# Substitutions in a minibinder against a DUF3782 protein

The target was a DUF3782 domain-containing protein from the TACK group.

Target sequence: MREAKKEFIELLERDEEFRYTVAGFLGLSEILKRLEKLEEGQNKLWEEVKKIWEEVRLIRIDYNRMRKYIRVGFGDLGRALRVTFEDHSASFLEVLLEEPEYTDARIERKVLVHDGEAVEINMFCEDPLVVGEATISIESMEEAEKEVEKLLKRVEIVEKRYGKRPMLVVLSVARPAPGVSRRLEDLAKRHGIKLVLGEEIEEAIAI

Starting binder: SPSERLRRLKREFLRPLYRPGRRGIRNVDPIAIALAVAAADVFEETGDAELAEALMREAIARLQRQLQ

A model of the two together, with the target as the first chain:
């Protein structure tokens, strides 16, 4: 089974025609079922192979559009993969942690029970201890202060639970309103929070 | 859950694409991207979690080999 998978992948890499045919199967499972039924005659098989080649051509056109779409930017890839800003932020932070020495750190959502209530931490790692929040937008200076206060409250909960301060406290904001960025920077510096903006994450994508 | 497992795999796919402080790698394997997008589409359109996960794992493996 694993040897067949390796051969399949090697064909994808070497054979452009095979590569496009595999993409067809992934989007055109009905055609595959029709091919299974062609055991009844060679002429029917030839007609279905011709139809498959036309569908491969159409998929090649769609693939090229997708490739162009992916190269346009961060948001387009996120939409194509159906992932959130939180997912992007967490993956970005994991790569940042690799740079110094934490190659196996993974950042996940964590639910803690505090005073009988569930508290969700958007971006959490136990070792190294990391606490973070990801939000799409902050529209006002008042909202900026509230977001920082909320994060700091979660840091306090984590400190009590784990008996130590987080190595890293992060606030990720995809699109702060004009003028809010300076307030966020001031608050982050004052409280030892690493501020990560969506544009910084977008610039880091190697596409 | 299947949805949560796929989300974690998408995260693993995204990690090799981020290179902070470096210029972007322009030659990301287009097959890896296509497989990852196909995984998301398969799951959204059909709910076939096994196929979606297999496609995403293959996308990840291709990126890992490219980056070695």

All structures and outcomes here were computed predictions, not measurements.

## Mutant 1: K10→Q and P20→L

When K10→Q and P20→L went into the binder's first helix, predicted affinity rose sharply. K10 had hydrogen-bonded to the backbone of target L81 and R82 and rested against V83, while P20 had sat on target V95 and L96. Q10 only grazed the same partners, and L20 just reached target A206.

The binder shifted, bringing its L14 onto target D87 and S91 and its L17 onto target I205, at the cost of some contacts from its R7 and R11. That reseating may explain the gain, though neither substitution could be credited alone. This mutant became the template for further changes.

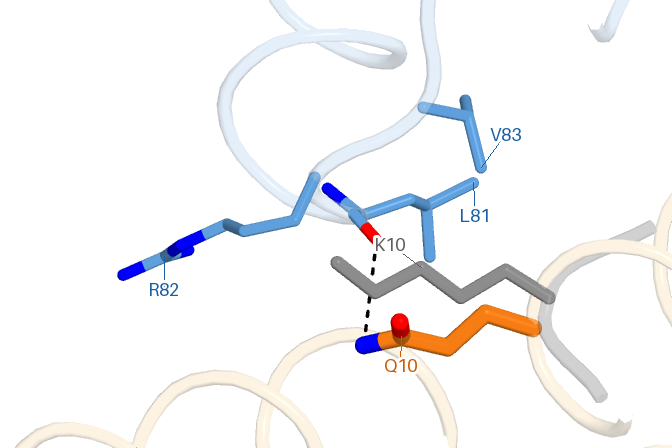
K10→Q beside target L81, R82 and V83, with the old side chain gray, the new one orange and target residues blue. Throughout, dashed lines are the polar contacts of just the one model drawn; the text counts only contacts that most of the models share.

## Mutant 2: A40→V and L51→W

Swapped into the template, A40→V and L51→W boosted modelled binding. In the second helix, A40 had leaned on target R82, whereas V40 covered L81 too, plausibly because a branched hydrophobic side chain suited that leucine. Binder R11 also gained a salt bridge to target E108, and binder I33 met target L77. Position 51, in the third helix, made no consistent target contact either way, though an indirect contribution remained possible. Both substitutions were kept.

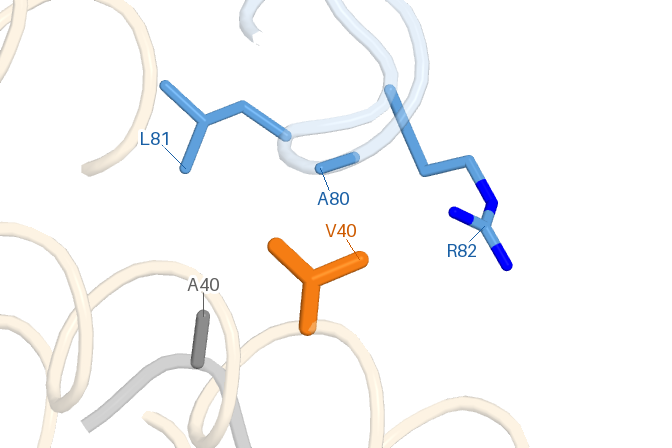
A40→V next to target A80, L81 and R82.

## Mutant 3: R7→H

Versus the template, R7→H was predicted to bind about equally well. R7, in the first helix, had only brushed target R82, while H7 lay against target D87 and hydrogen-bonded to it. The pose moved, adding a backbone hydrogen bond from binder R11 to target S91 but taking binder I33 off target L77. Gains and losses may have cancelled, and the template was unchanged.

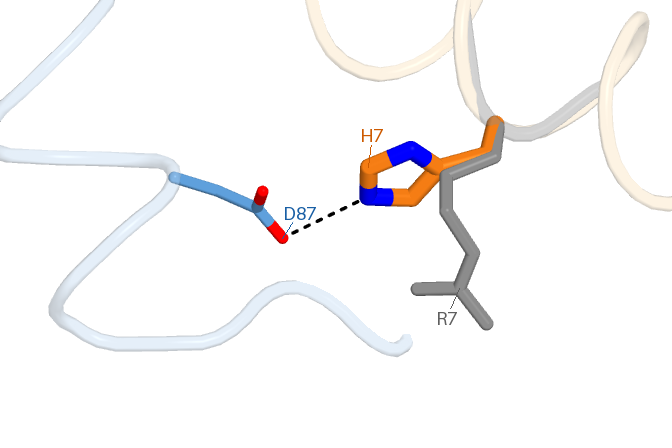
R7→H near target D87, with the old binder overlaid on the new pose.

## Mutant 4: A34→I and V40→W

With A34→I and V40→W in the second helix, modelled engagement of the target was far worse. A34 had lacked a steady partner, and I34 scarcely reached target A23. W40 kept valine's contacts with target L81 and R82 and added a hydrogen bond to the L81 backbone, but the binder moved and its L14 came off target H88. The added bulk at either position may have disturbed the fit. Both were discarded.

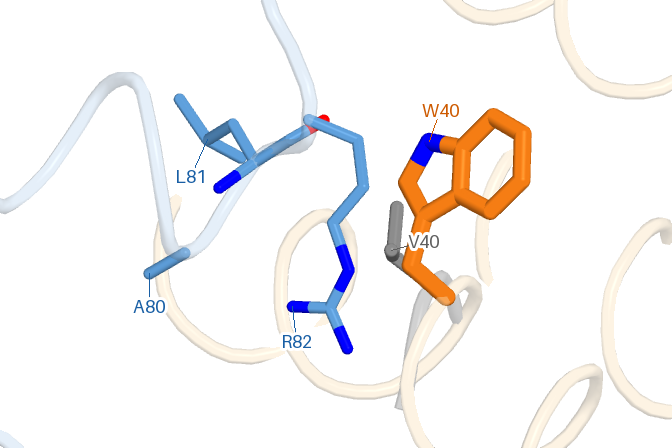
V40→W by target A80, L81 and R82, with the old binder overlaid on the new pose.

## Mutant 5: P2→E

If tested, P2→E would be expected to come out level with the template. Neither side chain held on to the target from this site at the start of the first helix. Binder E44 settled against target R82 without evident benefit, and proline stayed.

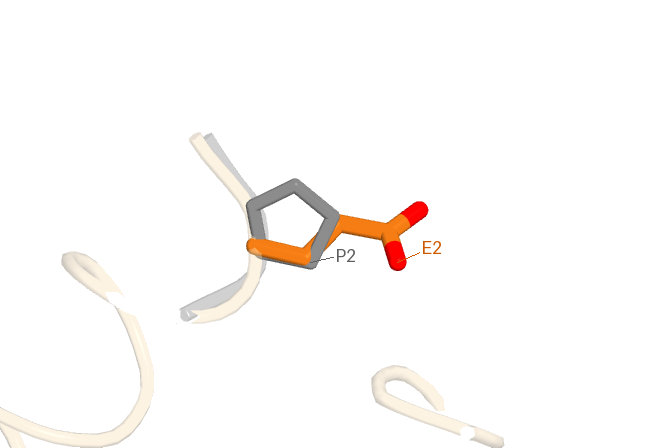
P2→E, with the old binder overlaid on the new pose and no target residue near enough to draw.

## Mutant 6: L14→K

The complex with the L14→K mutant was predicted to be far less tight than the template's. L14, in the first helix, had nestled among target V83, D87, H88 and S91. The mutant could not be placed reliably, so lysine's contacts were unknown. Most likely, burying a charge where leucine had fitted was too costly, even with an aspartate nearby. Leucine was retained.

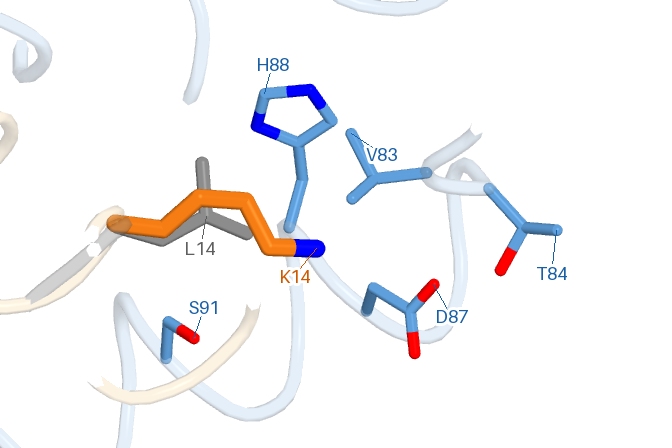
L14→K overlaid on the earlier pose, among target V83, T84, D87, H88 and S91.

## Mutant 7: P16→N

Putting P16→N into the binder raised its predicted affinity. Neither residue consistently touched the target, and the only new feature was binder R19 approaching the like-charged target R106, so contacts did not explain the gain. Proline lacks the amide hydrogen needed for helical hydrogen bonding, and replacing it may have steadied the first helix. This mutant became the template.

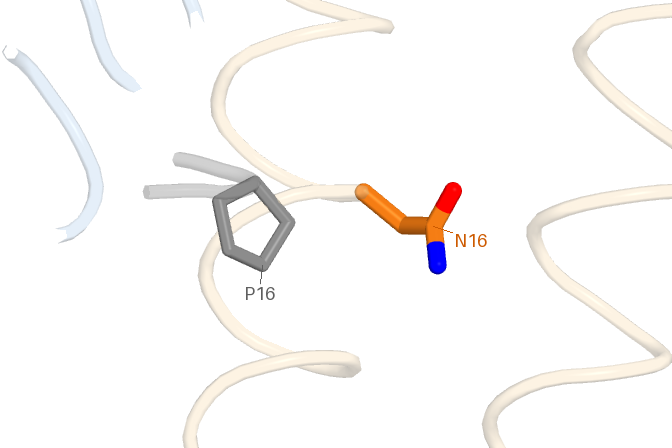
P16→N, with no target residue near enough to draw.

## Mutant 8: E44→D

Introduced into the template, E44→D left computed binding essentially unaltered. Both acids formed a salt bridge from the second helix to target R82, suggesting that the pairing tolerated a shorter side chain. The template kept glutamate.

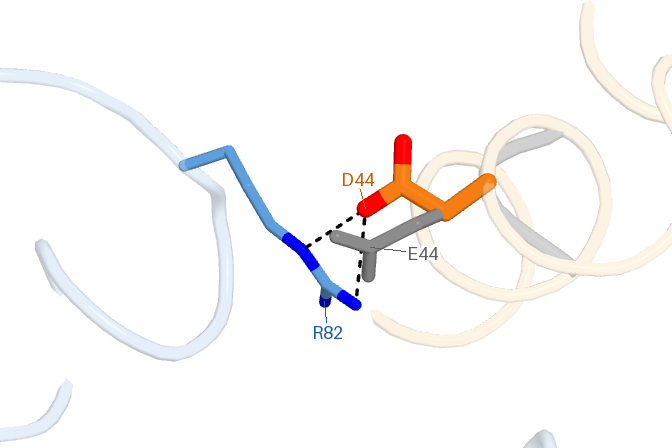
E44→D opposite target R82, with the old binder overlaid on the new pose.

## Mutant 9: V28→W and V37→Y

Compared with the template, the V28→W and V37→Y mutant was predicted to bind worse. Loop residue 28 traded target A206 for V72 and I205. In the second helix, Y37 added target L77 to valine's partners, A80 and L81.

Binder R26 gained a hydrogen bond to the backbone of target A206, but binder L17 lost both its backbone bond to that residue and its packing against target I205. The salt bridge from binder D41 to target R82 also broke. Those losses probably outweighed the new contacts, and neither substitution was kept.

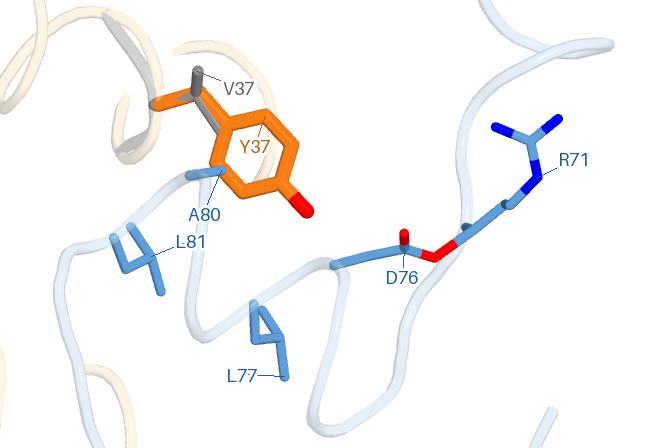
V37→Y near target L77, A80 and L81, with the old binder overlaid on the new pose.

## Mutant 10: R11→T

With R11→T in place, the target was engaged about as well as before in the prediction. From the first helix, R11 had lain across target D87 and A90, hydrogen-bonded to S91 and the I107 backbone, and formed salt bridges with E94 and E108. T11 merely skimmed target S91. The network apparently added little net benefit, perhaps because water competes well for such polar groups. The template stood.

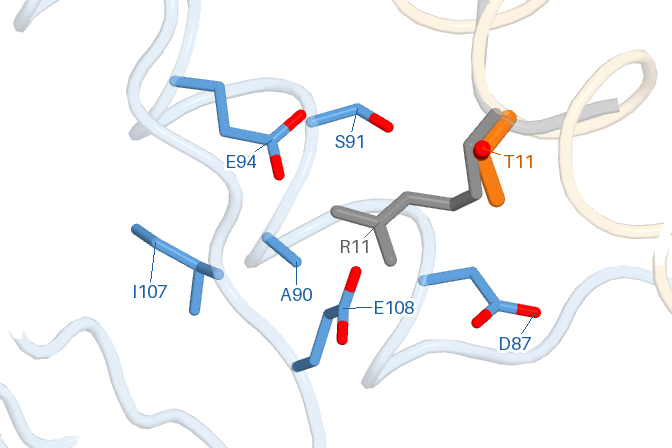
R11→T with target D87, A90, S91, E94, I107 and E108.

## Mutant 11: R22→Q

In a test, R22→Q would be expected to tie with the template. R22, late in the first helix, had rested on target V95, while Q22 made only glancing contact with target V95, L96 and A204. That packing seemed dispensable, but glutamine offered no advantage and was not adopted.

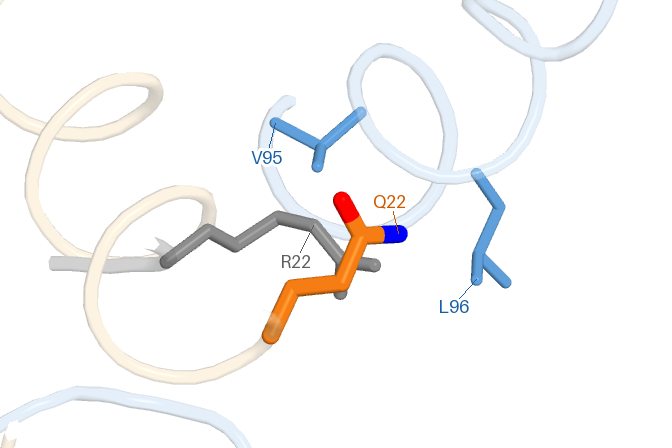
R22→Q beside target V95 and L96.

## Mutant 12: V40→I

The modelled complex with V40→I was about as tight as the template's. Isoleucine sat against target L81 and R82 just as valine had, so its extra carbon apparently fitted without finding anything new. Valine stayed.

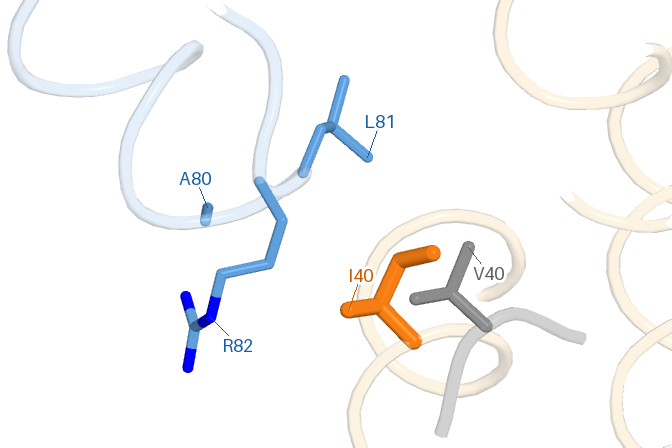
V40→I against target A80, L81 and R82.

## Mutant 13: L20→H and R26→L

When L20→H and R26→L were introduced, predicted affinity held. Binder position 20 only grazed target A206 with either side chain. In the loop, R26 had hydrogen-bonded to the backbone of target E203 and I205, which leucine's side chain cannot do, and L26 just brushed target I207. Those bonds appeared nonessential, and the template was left alone.

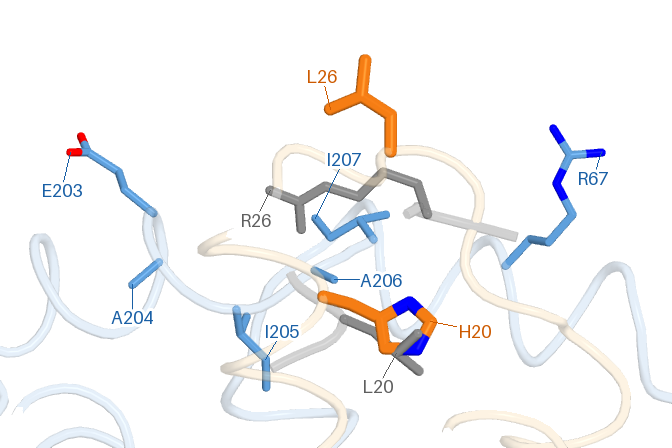
R26→L and L20→H with target R67 and E203 through I207.

## Mutant 14: R11→N and A36→L

Swapped in together, R11→N and A36→L severely impaired predicted binding. N11 gave up arginine's network for faint contact with target D87 and S91. In the second helix, L36 pressed on target L81, which alanine had hardly reached. Meanwhile binder F13 and V40 both lost that leucine, and binder L14 lost target V83.

Since threonine had been tolerated at position 11, losing arginine seemed an insufficient explanation. Crowding by L36 was plausible, but so was a penalty specific to asparagine. Both were dropped.

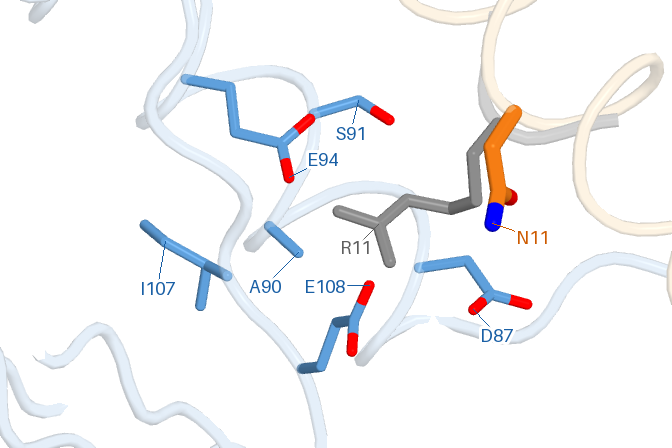
R11→N with target D87, A90, S91, E94, I107 and E108.

## Mutant 15: R7→A and I33→M

If tested, R7→A with I33→M would be expected to finish even with the template. In this template, R7 formed a salt bridge to target D87, which alanine gave up. In the second helix, M33 lay against target L77, where isoleucine's contact had become marginal. Binder R22 also reached target E99, and binder V28 reached target I207. The changes may have balanced or simply mattered little, and neither was carried forward.

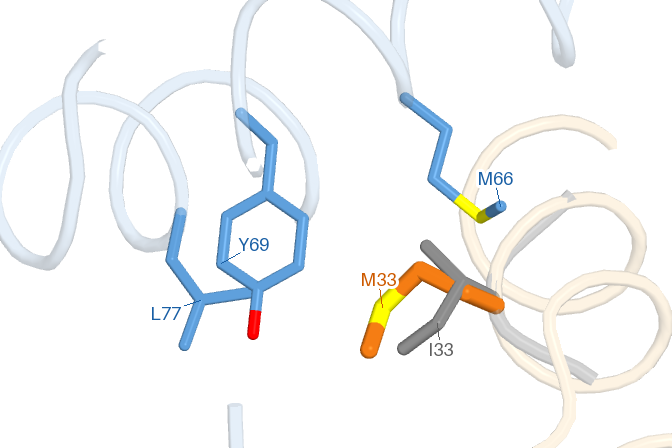
I33→M near target M66, Y69 and L77, with the old binder overlaid on the new pose.

## Mutant 16: E12→L and R62→Q

The complex carrying E12→L and R62→Q was computed to be about as tight as the template's. In the first helix, L12 lost glutamate's slight contact with target R106. Position 62, in the third helix, had no stable target partner before or after. Little changed at the interface, and the template was retained.

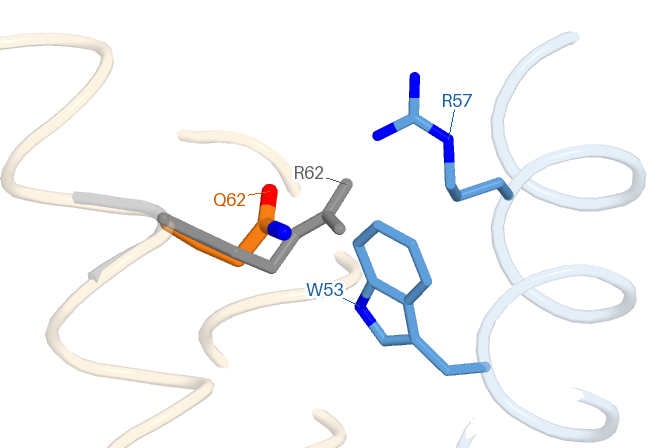
R62→Q with target W53 and R57, with the old binder overlaid on the new pose.

## The best design and what this target wants

Mutant 7 was the best overall, combining K10→Q, P16→N, P20→L, A40→V and L51→W. It had a confidently modelled interface and was predicted to bind far better than the starting binder.

Final sequence: SPSERLRRLQREFLRNLYRLGRRGIRNVDPIAIALAVAAVDVFEETGDAEWAEALMREAIARLQRQLQ

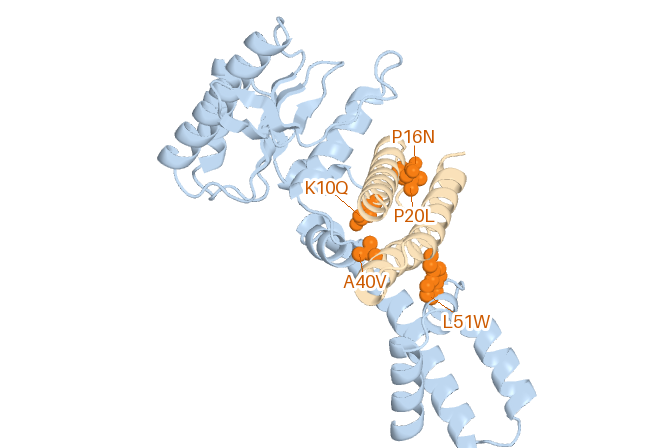
The final complex, with the target pale blue, the binder pale orange and side chains that differ from the start as orange spheres.

The predictions favored a first helix seated through hydrophobic side chains, most clearly binder L14 among target V83, D87, H88 and S91. Binder L17 lay on target I205 and formed a backbone bond with A206. Binder Y18 hydrogen-bonded to target H88 and covered a patch including F92, V95 and I201. Neither L17 nor Y18 was substituted, so their importance was inferred from contacts. Both mutants that removed a proline from the later part of this helix improved, although only P16→N was tried alone.

Around target A80, L81 and R82, the models favored modest hydrophobic residues: valine at binder position 37 and valine or isoleucine at 40, with binder F13 sharing target L81. Acids at binder positions 41 and 44 paired with target R82, and either length served at 44. Binder arginines 7, 11, 22 and 26 could each be replaced in at least one mutant without predicted loss.

The predictions argued against lysine at binder position 14 and for caution with extra bulk at 28, 34, 36, 37 and 40, though those losses all came from paired substitutions. They favored preserving the seating of binder L14 and L17 over adding contacts with larger side chains.